The target was a polymerase nucleotidyl transferase domain-containing protein.

Target sequence: MRLKTSKRGIKEIEYLLPKIKQHMVDTYGGRLESVVLFGSFAKNNATSGSDIDIAIILKGDVNTSREIDRIIGFISDTGLEHDELISILPVSSDDIDNSAWPLYKSLREEGVAI

Starting nanobody, numbered sequentially along the chain: QVQLVESGGGSVQAGGSLRLSCAASGRTDSLYAMAWFRQAPGKERENVAVIILGNGVTYYAESVKGRFTISRDNAKNTVYLQMNSLKPEDTAVYYCAAIKNWLIPIDDPNGYDYWGQGTQVTVSS

Predicted complex (target, then binder):
Amino acid sequence: MRLKTSKRGIKEIEYLLPKIKQHMVDTYGGRLESVVLFGSFAKNNATSGSDIDIAIILKGDVNTSREIDRIIGFISDTGLEHDELISILPVSSDDIDNSAWPLYKSLREEGVAI
Amino acid sequence: QVQLVESGGGSVQAGGSLRLSCAASGRTDSLYAMAWFRQAPGKERENVAVIILGNGVTYYAESVKGRFTISRDNAKNTVYLQMNSLKPEDTAVYYCAAIKNWLIPIDDPNGYDYWGQGTQVTVSS
């Protein structure tokens, strides 16, 4: 198997991040605490097949399926328009500092707010 | 309380190099990232480079990528900006800054909690 020709990072998708951020601001208003890029793009180690991994930090209780349903139309349309795969992780702000869970530790260590 | 002290600014001819230093003191264990910003006359302060202190990942403005390198010395709580291949458009006051809240965008100067006094870099043609 041949290695990919180049690694991708935040630079390659930075044109898209404001559009994602603005949609989340519009959808959630004051409930939105932060939008955080994580995963391979945040580490400047993405390949051509990598998802753009976005966590949305929300105040109050978060039901993952319900929040994804609310935004999936935008995410799918935007992904198709720009030939990118966008993956969303809704997270409660109450849970975000819980270092006992590997996912939340990974978000804090790898994540970059946009 | 965190204090940031910059050094290393000065004048240089185009094509030259400078190395800026920023020493952080105080409660530095609460910091998420340190960064360099710059401001030229008549322009808004802009992010130049960021280093995430926990994992060492770095970010650069497009205008300096490949020419500038941000790095740190963990033992001294010092962050550096190595500036190579300097151009007249790099002329600005350079500021060291530090941010505690990892949930605020790292290129937003309004989110940074601590700032140095700034050091002048002048690049003549």

All structures and outcomes here, including every statement about binding, were computed rather than measured.

## Design 1: W102→Y

The mutation W102→Y in the binder's CDR3 was disfavored by the calculation. Neither the starting nanobody nor this variant, with its smaller aromatic ring, could be placed reliably on the target, so no contacts explained the difference. The starting design remained the current lead.

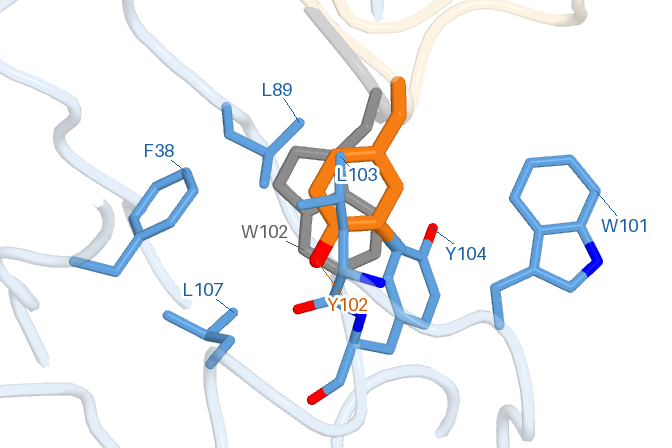
W102→Y with the old binder laid onto the new pose, showing the old side chain in gray, the new one in orange, and target residues including F38, W101 and Y104 in blue. Throughout, dashed lines are the polar contacts of just the one model drawn; the description keeps to bonds found in a majority of the models.

## Design 2: L103→F

With L103→F, at the next CDR3 position, the nanobody was expected to be a weaker binder. Phenylalanine kept the site hydrophobic while adding bulk, but the binding mode was still unresolved and the cause could not be traced. The mutation was dropped.

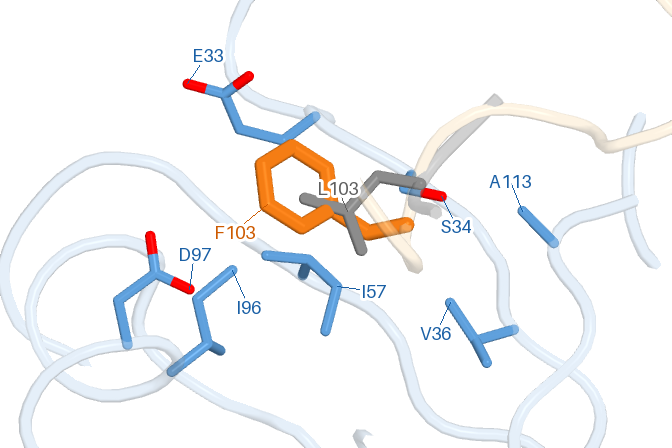
L103→F near target residues S34, V36, I57 and I96.

## Design 3: I104→V

Shortening a CDR3 side chain by one carbon, I104→V, was predicted to be beneficial. The nanobody now took up a defined position on the target, although V104 itself only grazed target A113. So light a contact hardly explained the gain, and an indirect effect on the loop's shape was possible. This design became the current lead.

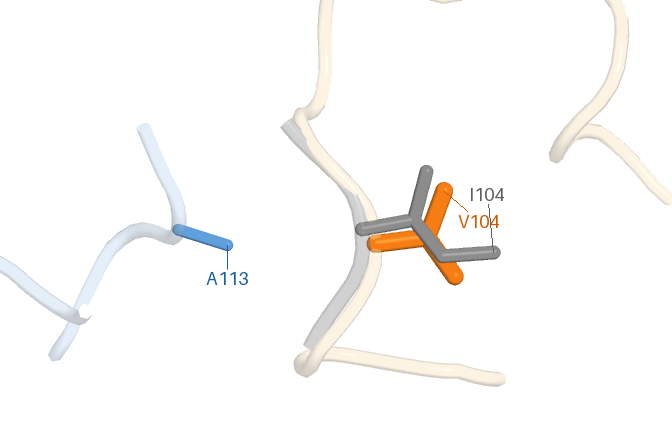
I104→V beside target A113.

## Design 4: N55→D and L103→V

Combining N55→D in CDR2 with L103→V in CDR3 was strongly disfavored by the calculation. In the current lead, binder N55 lay at the edge of target E109 and E110, while binder L103 rested against target strand residue S34 and hydrogen-bonded to it through the backbone. The variant had no reliable binding mode. Aspartate may have been repelled by the glutamates, or valine may have fitted the strand poorly, but the two effects were not separated. Neither mutation was kept.

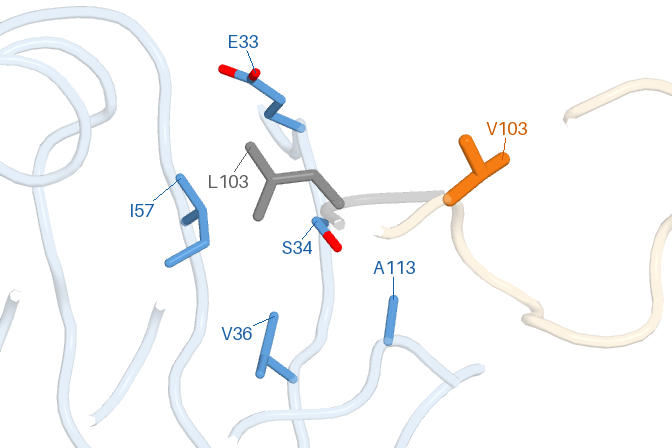
L103→V near target S34, V36 and I57, with the variant laid onto the earlier design's pose.

## Design 5: L103→P and I106→D

The CDR3 pair L103→P and I106→D was predicted to be very harmful. Binder L103 had made its backbone hydrogen bond to target S34, and binder I106 had packed against target V112; afterwards the complex could not be modelled with confidence. Proline lacks a backbone NH and restricts loop shape, while aspartate puts a charge in place of a hydrophobic contact. Either could have been responsible, and both were discarded.

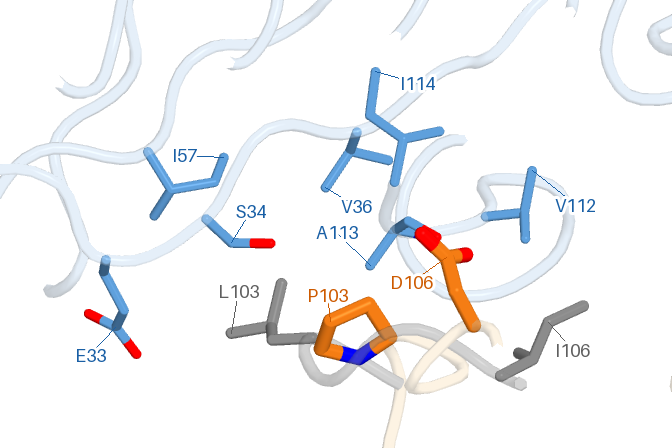
L103→P and I106→D near target S34, V112 and A113, with the variant laid onto the earlier design's pose.

## Design 6: Y32→H and Y59→V

When Y32→H in CDR1 was paired with Y59→V in CDR2, the modelled interface improved greatly. Binder Y32 had hydrogen-bonded to the backbone of target G111, whereas H32 reached the backbones of both R108 and G111, where a helix gives way to a loop. Binder Y59 had packed against target I10 and V112 and bonded to the A42 backbone; V59 only brushed I10.

Elsewhere, binder I52 gained packing against target E110 and V112, and binder N55 against E110, while binder K65 and P105 lost their packing against target K11 and A113, respectively. The smaller side chains may have let the nanobody settle differently, though neither could be credited alone. Both entered the current lead.

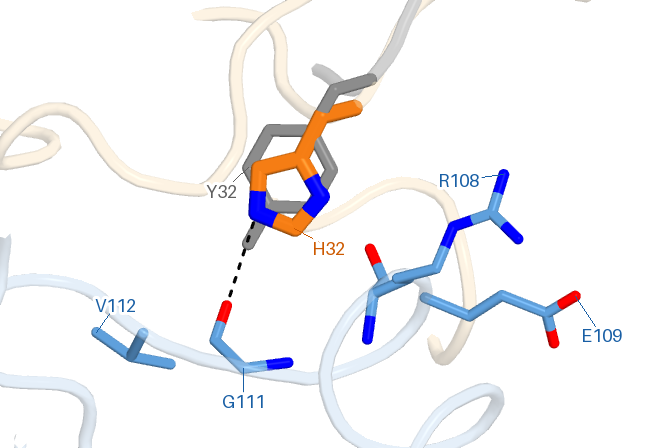
Y32→H beside target R108, E109, G111 and V112.

## Design 7: W102→Y

On this background, W102→Y was predicted to be neutral. Binder W102 had packed against target V36, I96, L107 and R108. Tyrosine lost V36 but kept the others and added a hydrogen bond to target D97, which plausibly offset the smaller ring. The current lead retained tryptophan.

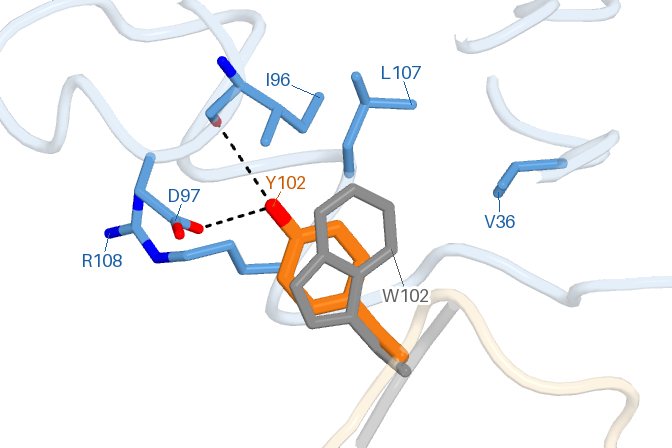
W102→Y among target V36, I96, D97, L107 and R108.

## Design 8: N55→S

The CDR2 mutation N55→S was favored by the calculation. Asparagine and serine both packed against target E110, so the contacts offered no clear explanation. A smaller, uncharged polar group may simply have fitted more easily beside the glutamate. This design became the current lead.

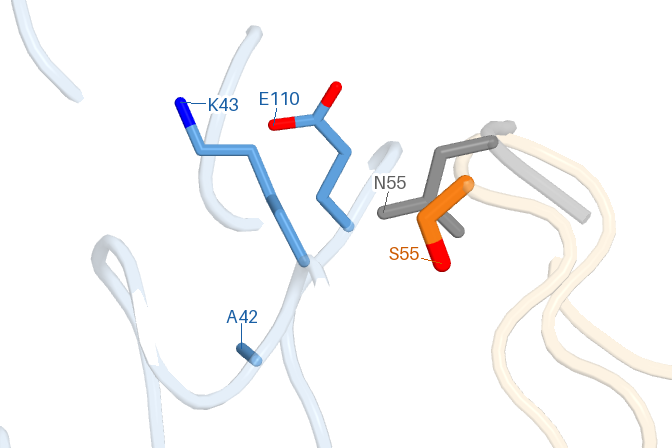
N55→S near target A42, K43 and E110.

## Design 9: W102→Y and L103→Y

Placing two tyrosines in CDR3, W102→Y and L103→Y, was predicted to be highly deleterious. In the current lead, binder W102 lay against target V36, Y104, L107 and R108. Y102 exchanged the first two for I96 and lacked the D97 hydrogen bond seen in design 7. Binder Y103 kept leucine's contacts with target S34 but lost I96, and binder V57 separated from target I10. The adjacent rings may have been hard to accommodate together, and the pair was rejected.

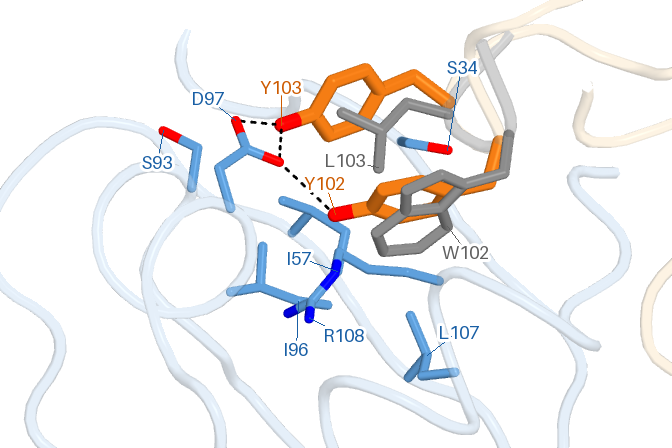
W102→Y and L103→Y near target S34, I96, L107 and R108.

## Design 10: W102→V

The nanobody carrying W102→V was expected to be a much weaker binder. Valine touched only target R108 and G111, giving up tryptophan's packing against V36, Y104 and L107. Since tyrosine had been tolerated in design 7, this largely hydrophobic patch appeared to need a broad side chain, which valine could not supply. Tryptophan stayed.

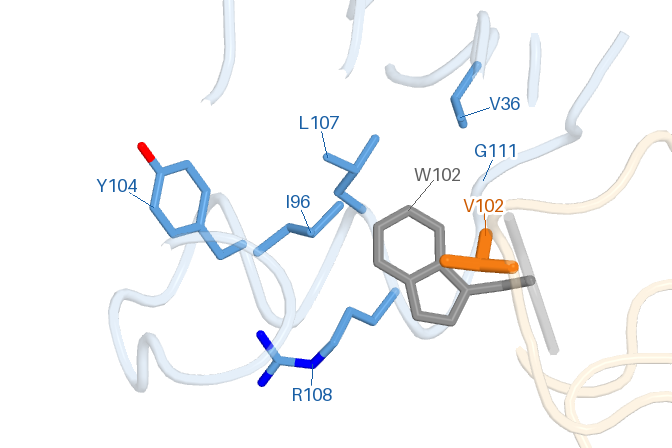
W102→V among target V36, Y104, L107, R108 and G111.

## Design 11: G54→R

Introducing G54→R in CDR2 was predicted to be harmful. Glycine had made only marginal contact with target E109 and E110. Arginine packed against E109 and formed a salt bridge with it, but binder V57 lost contact with target I10. An exposed salt bridge often contributes little, and here it may not have repaid the loss of glycine's flexibility. The current lead was unchanged.

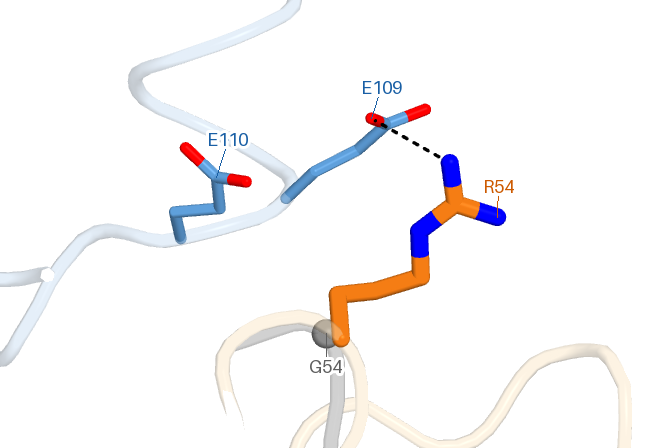
G54→R beside target E109 and E110.

## Design 12: V57→H

With V57→H in CDR2, the modelled interface deteriorated sharply. Valine had nestled against target I10, K43 and N44, whereas the histidine variant had no dependable placement. The site probably suited a compact hydrophobic group better than a larger polar ring, and valine was kept.

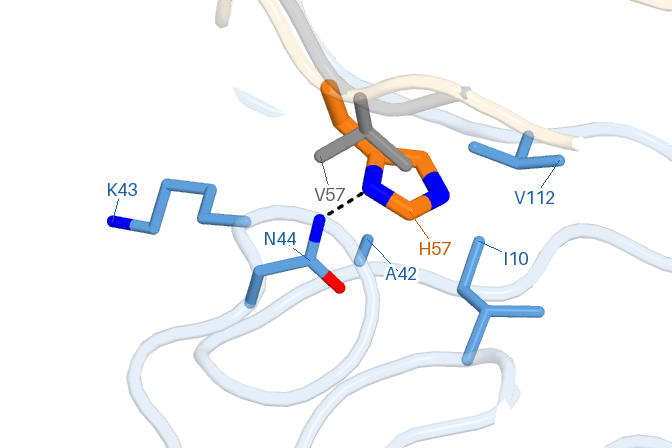
V57→H near target I10, A42, K43 and N44.

## Design 13: H32→R

The calculation heavily disfavored H32→R in CDR1. Histidine had packed against target G111 and hydrogen-bonded to the backbones of R108 and G111; with arginine, no convincing complex emerged. Arginine can also donate hydrogen bonds, but its length, or its charge near target R108, may have prevented the same close approach. It was not carried forward.

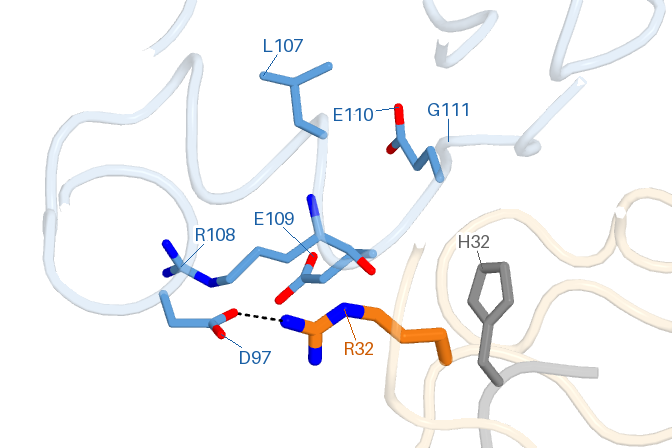
H32→R near target R108, E109, E110 and G111.

## Design 14: N101→R and L103→Y

Together, the CDR3 mutations N101→R and L103→Y were predicted to be harmless, with no clear benefit. Neither residue at binder position 101 touched the target consistently. Binder Y103 preserved the backbone bond to target S34 and the packing against I96, but no longer packed against S34.

Binder S30 gained a backbone hydrogen bond to target R108 and binder W102 reached target I57, while binder V57 and V59 both left target I10. These shifts may have balanced out. Tyrosine at 103 was thus tolerated in at least one setting, but the current lead stood.

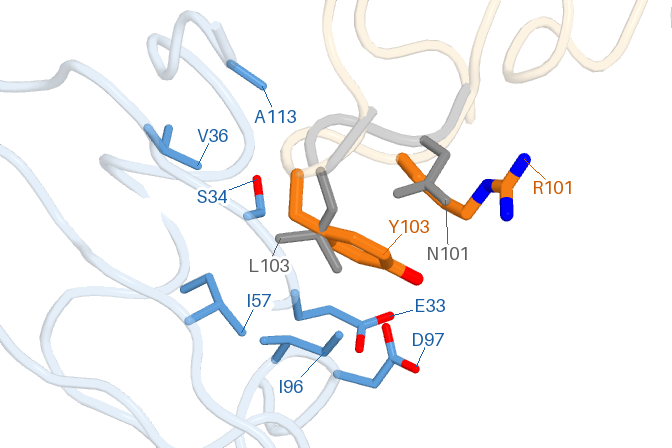
L103→Y and N101→R with target residues including S34, V36, I57 and I96.

## Design 15: L103→H

On its own, L103→H was predicted to be strongly deleterious. Like tyrosine in design 14, histidine kept the backbone bond to target S34 and the I96 contact while losing the S34 packing. Binder W102 again reached target I57, and binder V57 and V59 again left target I10. Such similar contacts did not explain the different outcomes, although histidine's polarity or the absent bond from binder S30 may have mattered. Leucine was retained.

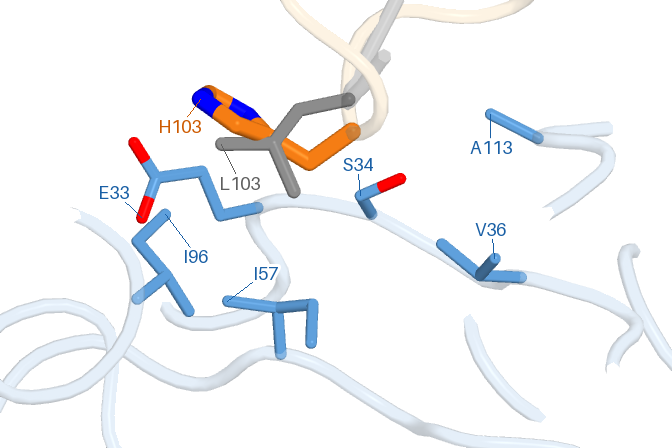
L103→H near target S34, V36, I57 and I96.

## Design 16: P105→R

The CDR3 mutation P105→R was expected to give a far weaker binder. Arginine still packed against target I114, as proline had, but brought a positive charge close to target K21. Binder I106 lost its backbone-to-backbone hydrogen bond with target A113, and binder V59 lost target I10. Charge repulsion and a less rigid loop were both plausible causes. The mutation was discarded.

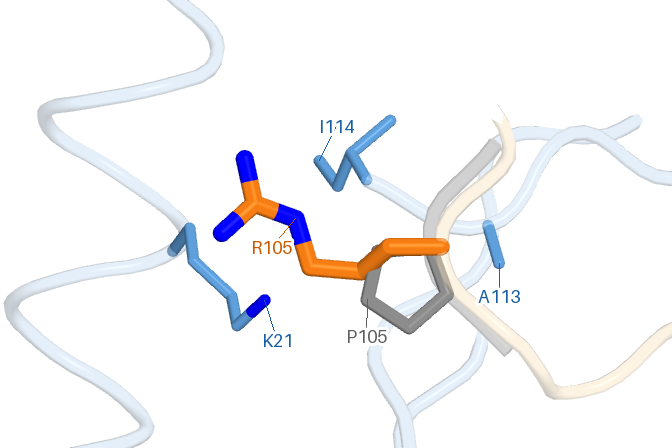
P105→R near target K21, A113 and I114.

## Design 17: H32→Y and V59→Q

The modelled interface deteriorated markedly with H32→Y in CDR1 and V59→Q in CDR2. Binder Y32 kept the hydrogen bond to the target G111 backbone but lost histidine's bond to R108 and its packing against G111. Binder Q59 made no stable contact, where valine had touched target I10. Packing also disappeared between binder I52, V57 and I106 and target E110, I10 and V112, respectively. The pattern was consistent with a role for H32, but the accompanying mutation prevented a firm assignment. Neither was adopted.

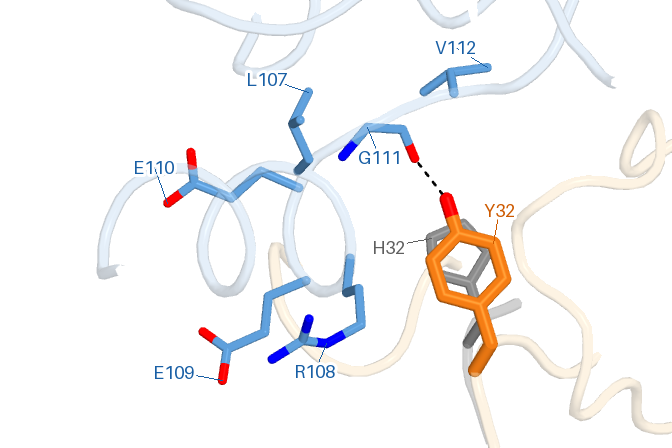
H32→Y near target R108, E110, G111 and V112.

## Final design and target preferences

Design 8 was the best overall, carrying Y32→H, N55→S, Y59→V and I104→V. It had a confidently modelled interface and was expected to be a much stronger binder than the starting nanobody.

Final sequence: QVQLVESGGGSVQAGGSLRLSCAASGRTDSLHAMAWFRQAPGKERENVAVIILGSGVTVYAESVKGRFTISRDNAKNTVYLQMNSLKPEDTAVYYCAAIKNWLVPIDDPNGYDYWGQGTQVTVSS

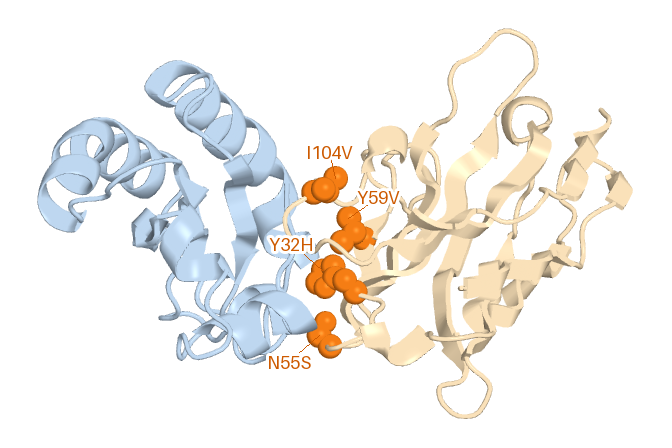
The whole final complex, with the target in pale blue, the binder in pale orange and the side chains that differ from the start as orange spheres.

In CDR3, the predictions favored a large aromatic residue at binder position 102, preferably tryptophan, covering target V36, Y104, L107 and R108. Leucine was the most dependable choice at 103, bonding through its backbone to target S34 and packing against I96. Valine was preferred to isoleucine at 104. Binder P105 and I106 supplied hydrophobic contacts with target I114 and V112, along with a backbone bond to A113.

In CDR1, the calculations favored histidine at 32, which bonded to the target backbone at R108 and G111, although its benefit was seen only alongside valine at 59. In CDR2 they favored small or aliphatic residues: binder G54 and S55 by the target's E109 and E110, binder I52 against target E110 and V112, and binder V57 and V59 against target I10. Framework K65 added a salt bridge to target E14, which also lay near the like-charged binder E62, but neither framework position was varied.

The predictions argued against valine at binder position 102, histidine at 57 or 103, tyrosines at both 102 and 103, and arginine at 32, 54 or 105, even where it made a salt bridge. Proline or valine at 103, aspartate at 55 or 106 and glutamine at 59 appeared only in disfavored pairs, so their individual costs remained uncertain. Overall, the modelled target preferred close hydrophobic packing and backbone hydrogen bonds to added charge.